Mutating a nanobody against a YCII-related protein

The target was a YCII-related domain-containing protein from Actinomycetes.

Target sequence: MTDYIVLLFGDTEAWWDTPEEERKAAYDAHGRFTEELERRGHTVIGGAELPRASEARSLAPHATSATDGPWTETAEQLGGYYEVRTDDLDDLMEVCTILSATGDAVEVRRTLSEEESA

Starting nanobody, numbered sequentially along the chain: QVQLVESGGGLVQAGGSLRLSCAASGSSISRYIVGWYRQAPGKQRELVAVIATDGRTYYADSVEGRSTISSDNAKNTVYLQLSSLKPEDTAVYYCNAWVRDPSRPFHAKDYWGQGTQVTVSS

All structures and effects on binding described here came from computational prediction, not from experiment.

1. The first step was Y58F in the binder's CDR2, where the tyrosine lay against target E21 and hydrogen-bonded to it. Predicted affinity was essentially unchanged, and the starting design remained the incumbent. Phenylalanine kept the packing without the hydrogen bond, suggesting that the hydroxyl contributed little.

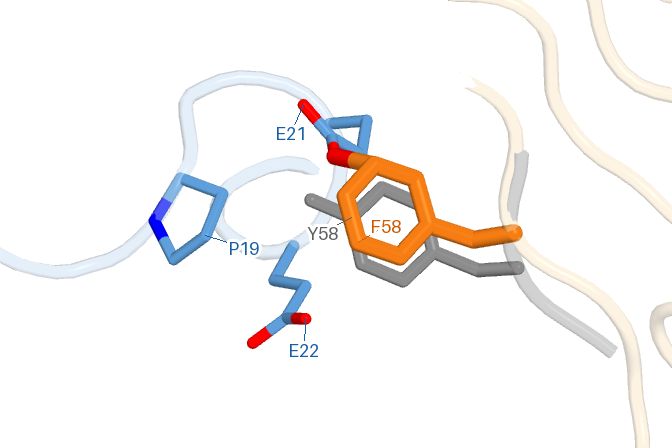
Y58F near target P19, E21 and E22, with the old side chain in gray, the new one in orange and target residues in blue. Here and below, any dashes link polar atoms that lie close in one sampled model; only those that persist from model to model count as bonds in the text.

2. H107Y replaced a CDR3 histidine that rested on target H30 and T34 and hydrogen-bonded to T34. Predicted affinity held steady, so the incumbent stayed. The tyrosine only grazed target Y27, while binder P105 traded target E49 for Y82. The histidine's contacts appeared dispensable.

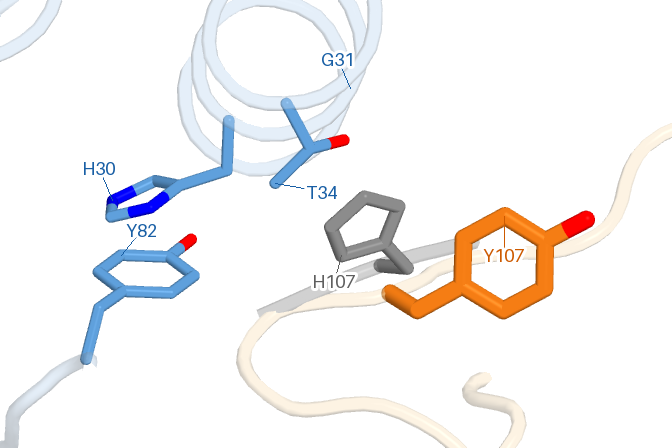
H107Y with target H30, G31, T34 and Y82.

3. Y58W/H107N changed both the binder's tyrosine on target E21 and its histidine on H30 and T34. The pair was predicted to diminish binding and was dropped. Tryptophan merely brushed target E21 and E22, asparagine hydrogen-bonded to the G31 backbone, and binder F106 lost its backbone hydrogen bond to target E49. Neither mutation could be blamed individually.

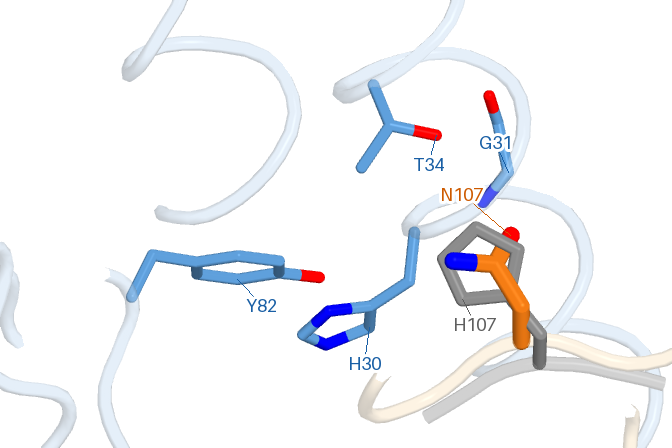
H107N with target H30, G31, T34 and Y82.

4. R104S removed a CDR3 arginine that hydrogen-bonded to target T34. Predicted affinity decreased, and the arginine was retained. Serine made no lasting contact, and neighbouring P105 and F106 lost interactions with target E49. The long side chain may have helped hold this stretch of loop in place.

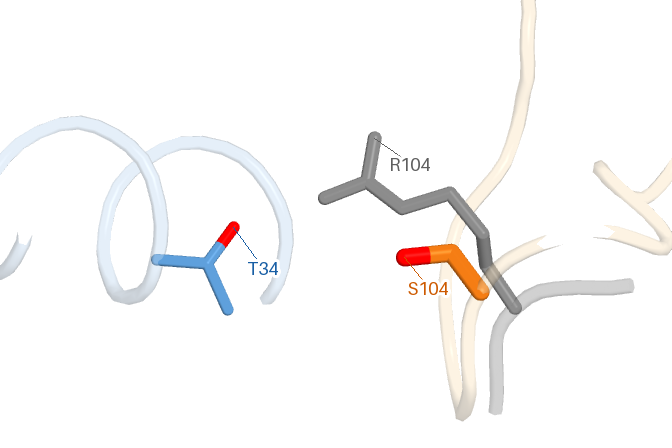
R104S beside target T34.

5. A52S/Y58L altered two CDR2 residues, an alanine that skimmed target E21 and the tyrosine bonded to it. Together they were predicted to boost binding, and this variant became the incumbent. Serine settled against target E20 and E21, leucine lay on E22, and binder T53 gained a backbone hydrogen bond to E20. CDR2 seemed to sit better on this acidic helix, though either mutation could have been responsible.

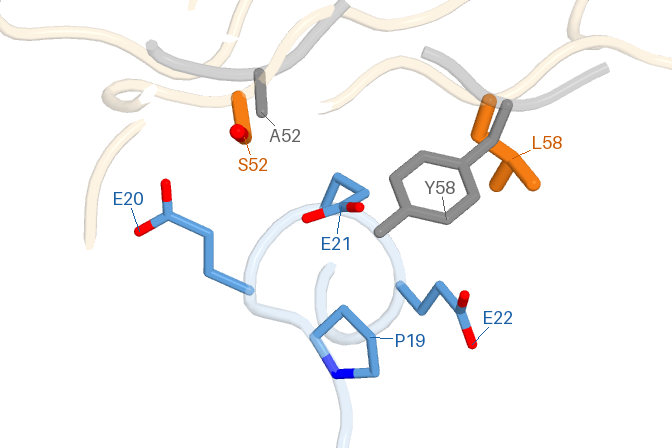
A52S/Y58L with target P19, E20, E21 and E22.

6. H107Y was tried again in this background, where the histidine touched target H30, G31 and T34 and still hydrogen-bonded to T34. There was no appreciable shift in predicted affinity, and the histidine stayed. Tyrosine again only grazed target Y27. Binder F106 lost its hydrogen bond to target E49 but gained contact with Y27, so small rearrangements may have offset each other.

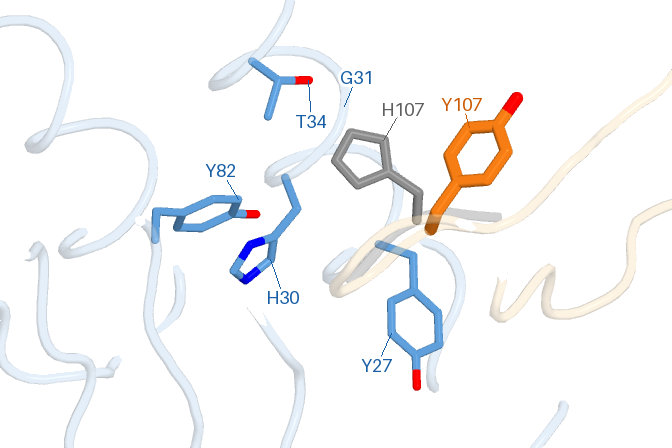
H107Y with target Y27, H30, G31, T34 and Y82.

7. I33K put a lysine in CDR1, where isoleucine lay against target E20 and E21. Predicted affinity decreased sharply, and the mutation was discarded. The complex could no longer be modelled reliably. Although lysine complements glutamate in charge, this site probably needed compact hydrophobic packing against the glutamates' carbon chains.

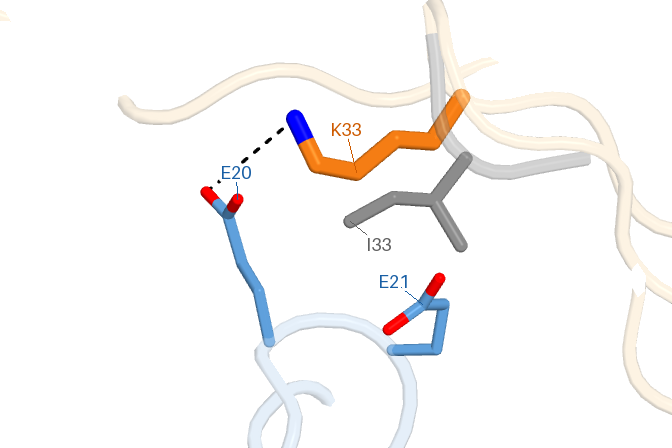
I33K beside target E20 and E21.

8. I33L/D110H changed that same isoleucine and a CDR3 aspartate that formed a salt bridge with target K24 while lying near the like-charged D28. The combination was predicted to diminish binding greatly and was rejected. No trustworthy binding mode emerged. Losing the salt bridge or the isoleucine's branched shape might have explained it, but the two were not separated.

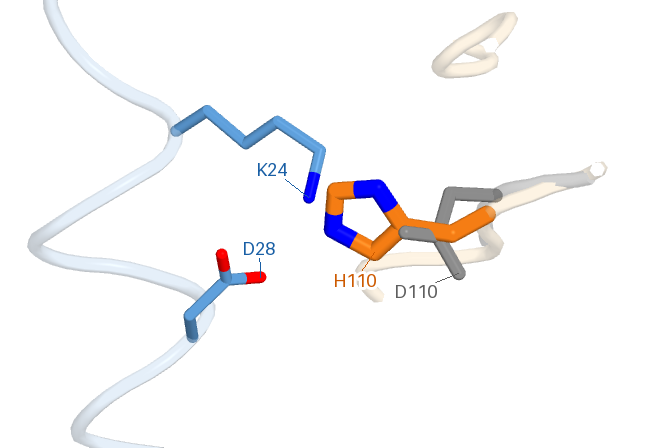
D110H, laid onto the earlier design's pose, with target K24 and D28.

9. W98D/H107P replaced the CDR3 tryptophan lying across target R23, K24 and Y27, along with the histidine on H30, G31 and T34. Predicted affinity decreased steeply, leaving the incumbent in place. The binder's position became uncertain. Aspartate offered little of the tryptophan's nonpolar surface, and proline may also have distorted the loop.

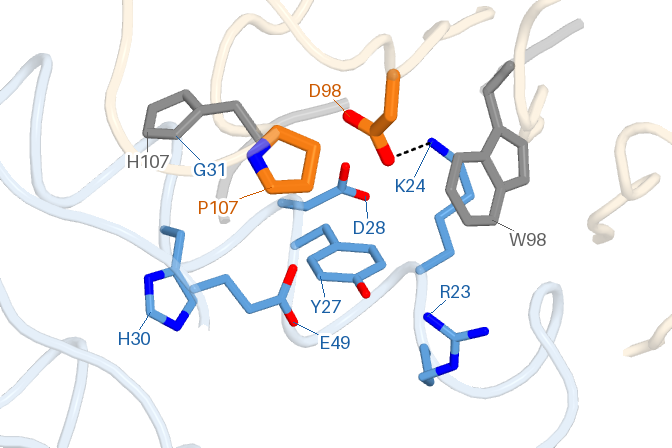
W98D/H107P with target R23, K24, Y27, D28, H30, G31 and E49.

10. W98I changed only the tryptophan on target R23, K24 and Y27. This too was predicted to diminish binding severely and was not kept. Again the model found no dependable placement. Hydrophobicity alone seemed insufficient, and the broad aromatic ring was probably needed to cover this face of the helix.

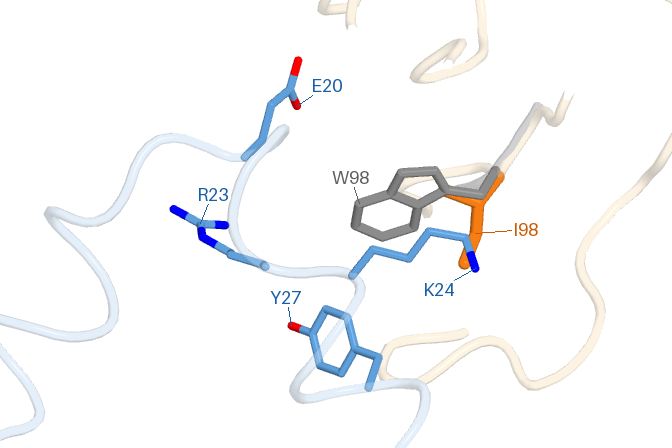
W98I, laid onto the earlier design's pose, with target E20, R23, K24 and Y27.

11. A108I enlarged a CDR3 alanine that scarcely reached target Y27. Predicted affinity increased, making this the incumbent. Isoleucine fitted against target Y27 and K24, plausibly filling spare space beside the aromatic ring and the lysine's carbon chain. Binder D54 also no longer lay close to the like-charged target E20.

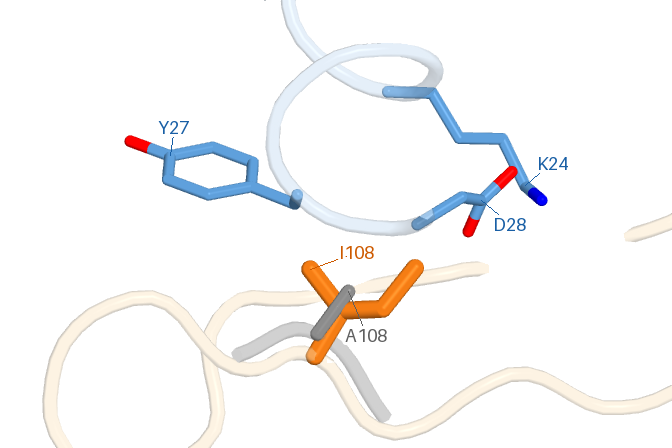
A108I with target K24, Y27 and D28.

12. L58G removed the CDR2 side chain resting on target E22. The mutation was predicted to boost binding and was carried forward. Glycine made no persistent contact, while binder D110 gained packing against target K24. The contacts did not readily explain the gain, although less bulk or a freer backbone may have helped the binder settle.

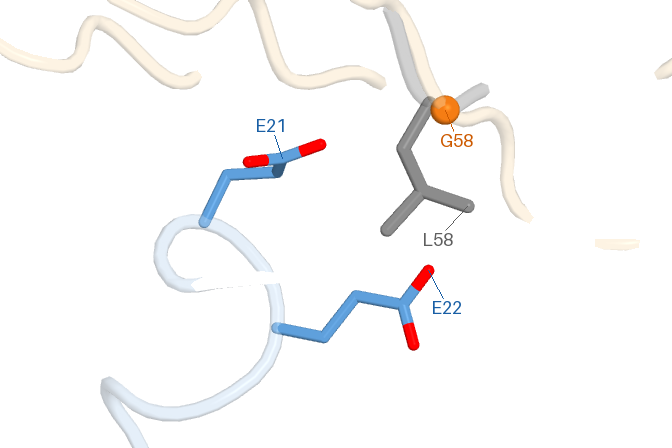
L58G near target E21 and E22.

13. R56Q neutralized the CDR2 arginine that lay against target E21 and formed a salt bridge with it. Predicted affinity decreased, so the arginine stayed. Glutamine made only glancing contact with E21, suggesting that arginine's charge and reach both suited this site.

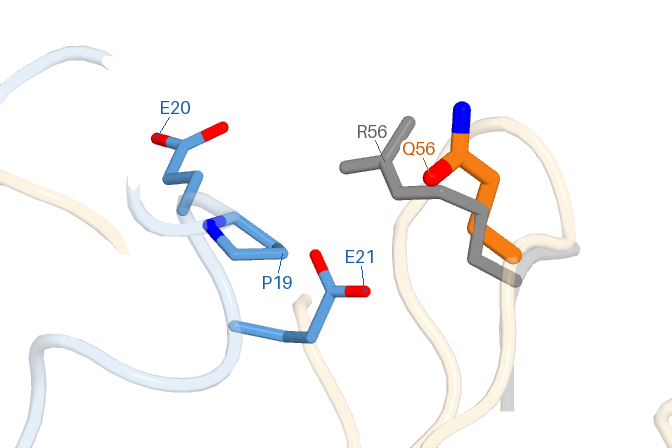
R56Q with target P19, E20 and E21.

14. S52A reverted the binder's serine on target E21 to the original alanine. Predicted affinity was about the same, and the incumbent kept its serine. Alanine also sat against E21, so the hydroxyl appeared unimportant here. That hinted, without proving it, that position 58 had driven the gain in step 5.

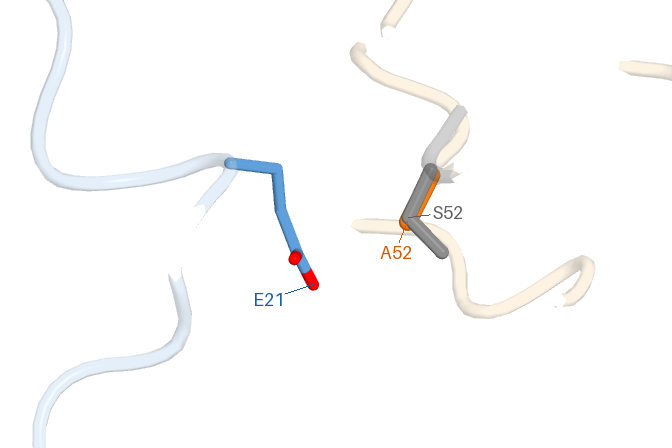
S52A beside target E21.

15. R56P/R100N replaced the arginine paired with target E21 and a CDR3 arginine that lay on target Y27, hydrogen-bonded to it and formed a salt bridge with E49. A large decrease in predicted affinity ruled the pair out. Proline and asparagine only brushed E21 and Y27, respectively, and binder W98 lost contact with target E20 and E21. The missing salt bridges were a likely cause, though each mutation's share was unresolved.

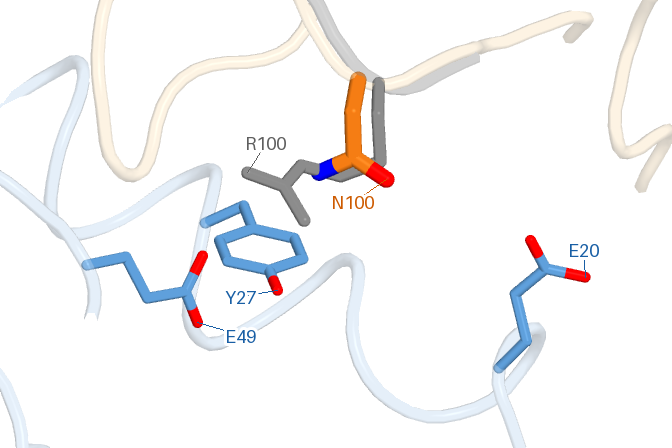
R100N with target E20, Y27 and E49.

16. N96F introduced an aromatic ring at the base of CDR3, where asparagine only just reached target K24. It was predicted to diminish binding markedly and was set aside. Phenylalanine did lie against K24, and binder R56 lost its packing on target E21, but these changes hardly explained the size of the drop. The ring may have crowded the loop's base.

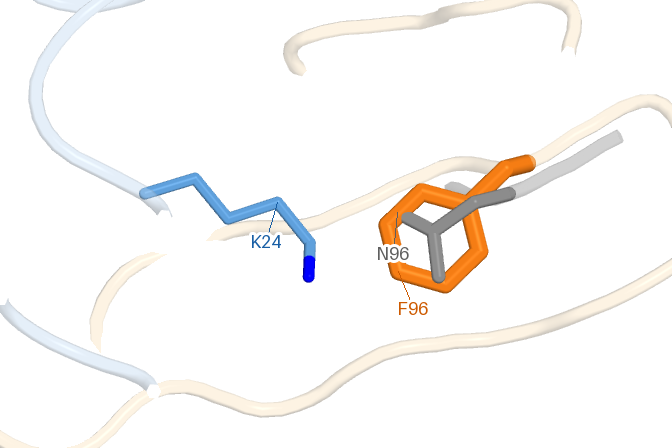
N96F beside target K24.

17. R100W changed only the binder arginine that engaged target Y27 and E49. Predicted affinity decreased substantially, and the incumbent stood. Tryptophan barely reached E49 and replaced neither the hydrogen bond nor the salt bridge. As with asparagine, a neutral side chain seemed unable to link these target residues.

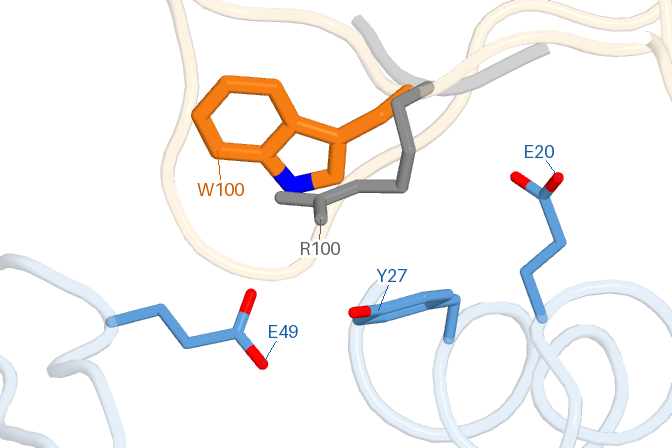
R100W with target E20, Y27 and E49.

18. V50P swapped a CDR2 valine that touched target E21. This left predicted affinity much as it was, and valine was retained. Proline preserved the contact, and binder N96 moved against target K24. A small nonpolar side chain apparently sufficed.

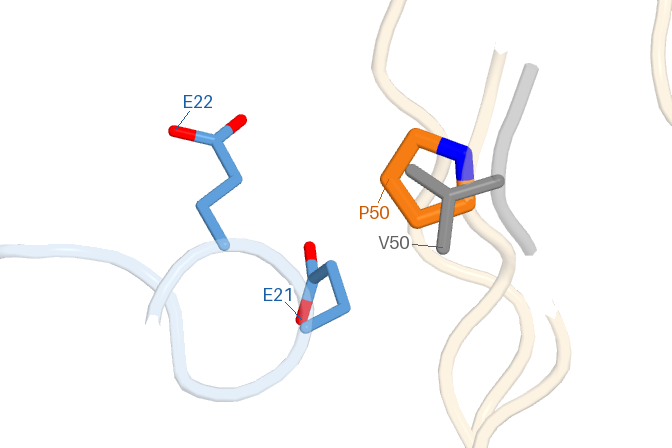
V50P near target E21 and E22.

19. R56K/P105T changed the arginine paired with target E21 and the CDR3 proline lying on the target strand at G47, A48 and E49. The pair was predicted to diminish binding strongly and was not adopted. Lysine made no stable contact despite its charge. Threonine hydrogen-bonded to the target's G47 backbone but lost E49, and binder R104 released target T34. Lysine's shorter reach, a looser loop, or both could have been responsible.

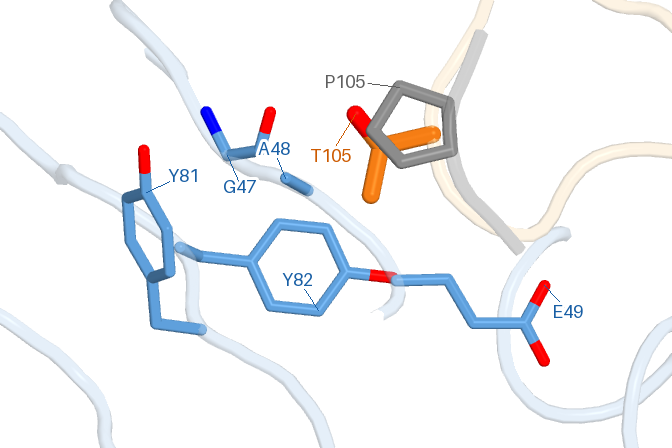
P105T with target G47, A48, E49, Y81 and Y82.

The best design overall came from step 12 and differed from the start by A52S/Y58G/A108I. Its predicted affinity was far higher than the starting design's, and its interface was modelled with confidence.

Final sequence: QVQLVESGGGLVQAGGSLRLSCAASGSSISRYIVGWYRQAPGKQRELVAVISTDGRTGYADSVEGRSTISSDNAKNTVYLQLSSLKPEDTAVYYCNAWVRDPSRPFHIKDYWGQGTQVTVSS

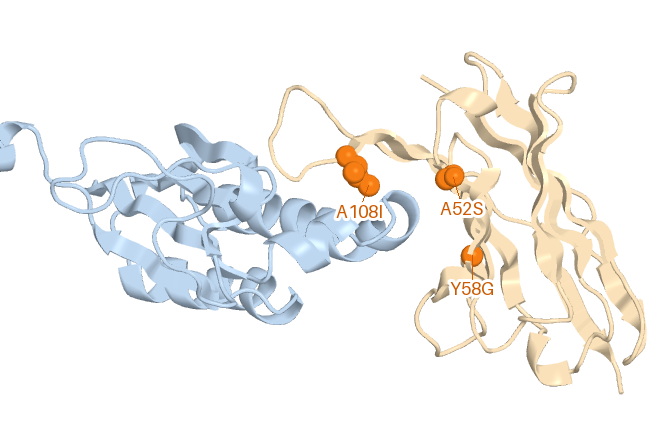
The final complex, with the target in pale blue, the binder in pale orange and the side chains that differ from the start as orange spheres.

Against the target helix bearing E20, E21, K24 and Y27, the predictions favored nonpolar packing: isoleucine at binder position 33, a broad tryptophan at 98, and isoleucine over alanine at 108. They also favored arginines at binder position 56 for target E21, at 100 for Y27 and E49, and at 104 for T34. Binder P105 and F106 covered the target strand around A48 and E49, with F106 also reaching L8, H30, G80 and Y82, while D110 paired with target K24. Their individual importance remained uncertain, since F106 was never mutated and the others were changed only in pairs.

Elsewhere on the binder, the predictions favored glycine at 58 and tolerated valine or proline at 50, serine or alanine at 52, and histidine or tyrosine at 107. They argued against lysine at 33, a bulky ring at 96, a smaller side chain at 98, and giving up any of the arginines at 56, 100 and 104.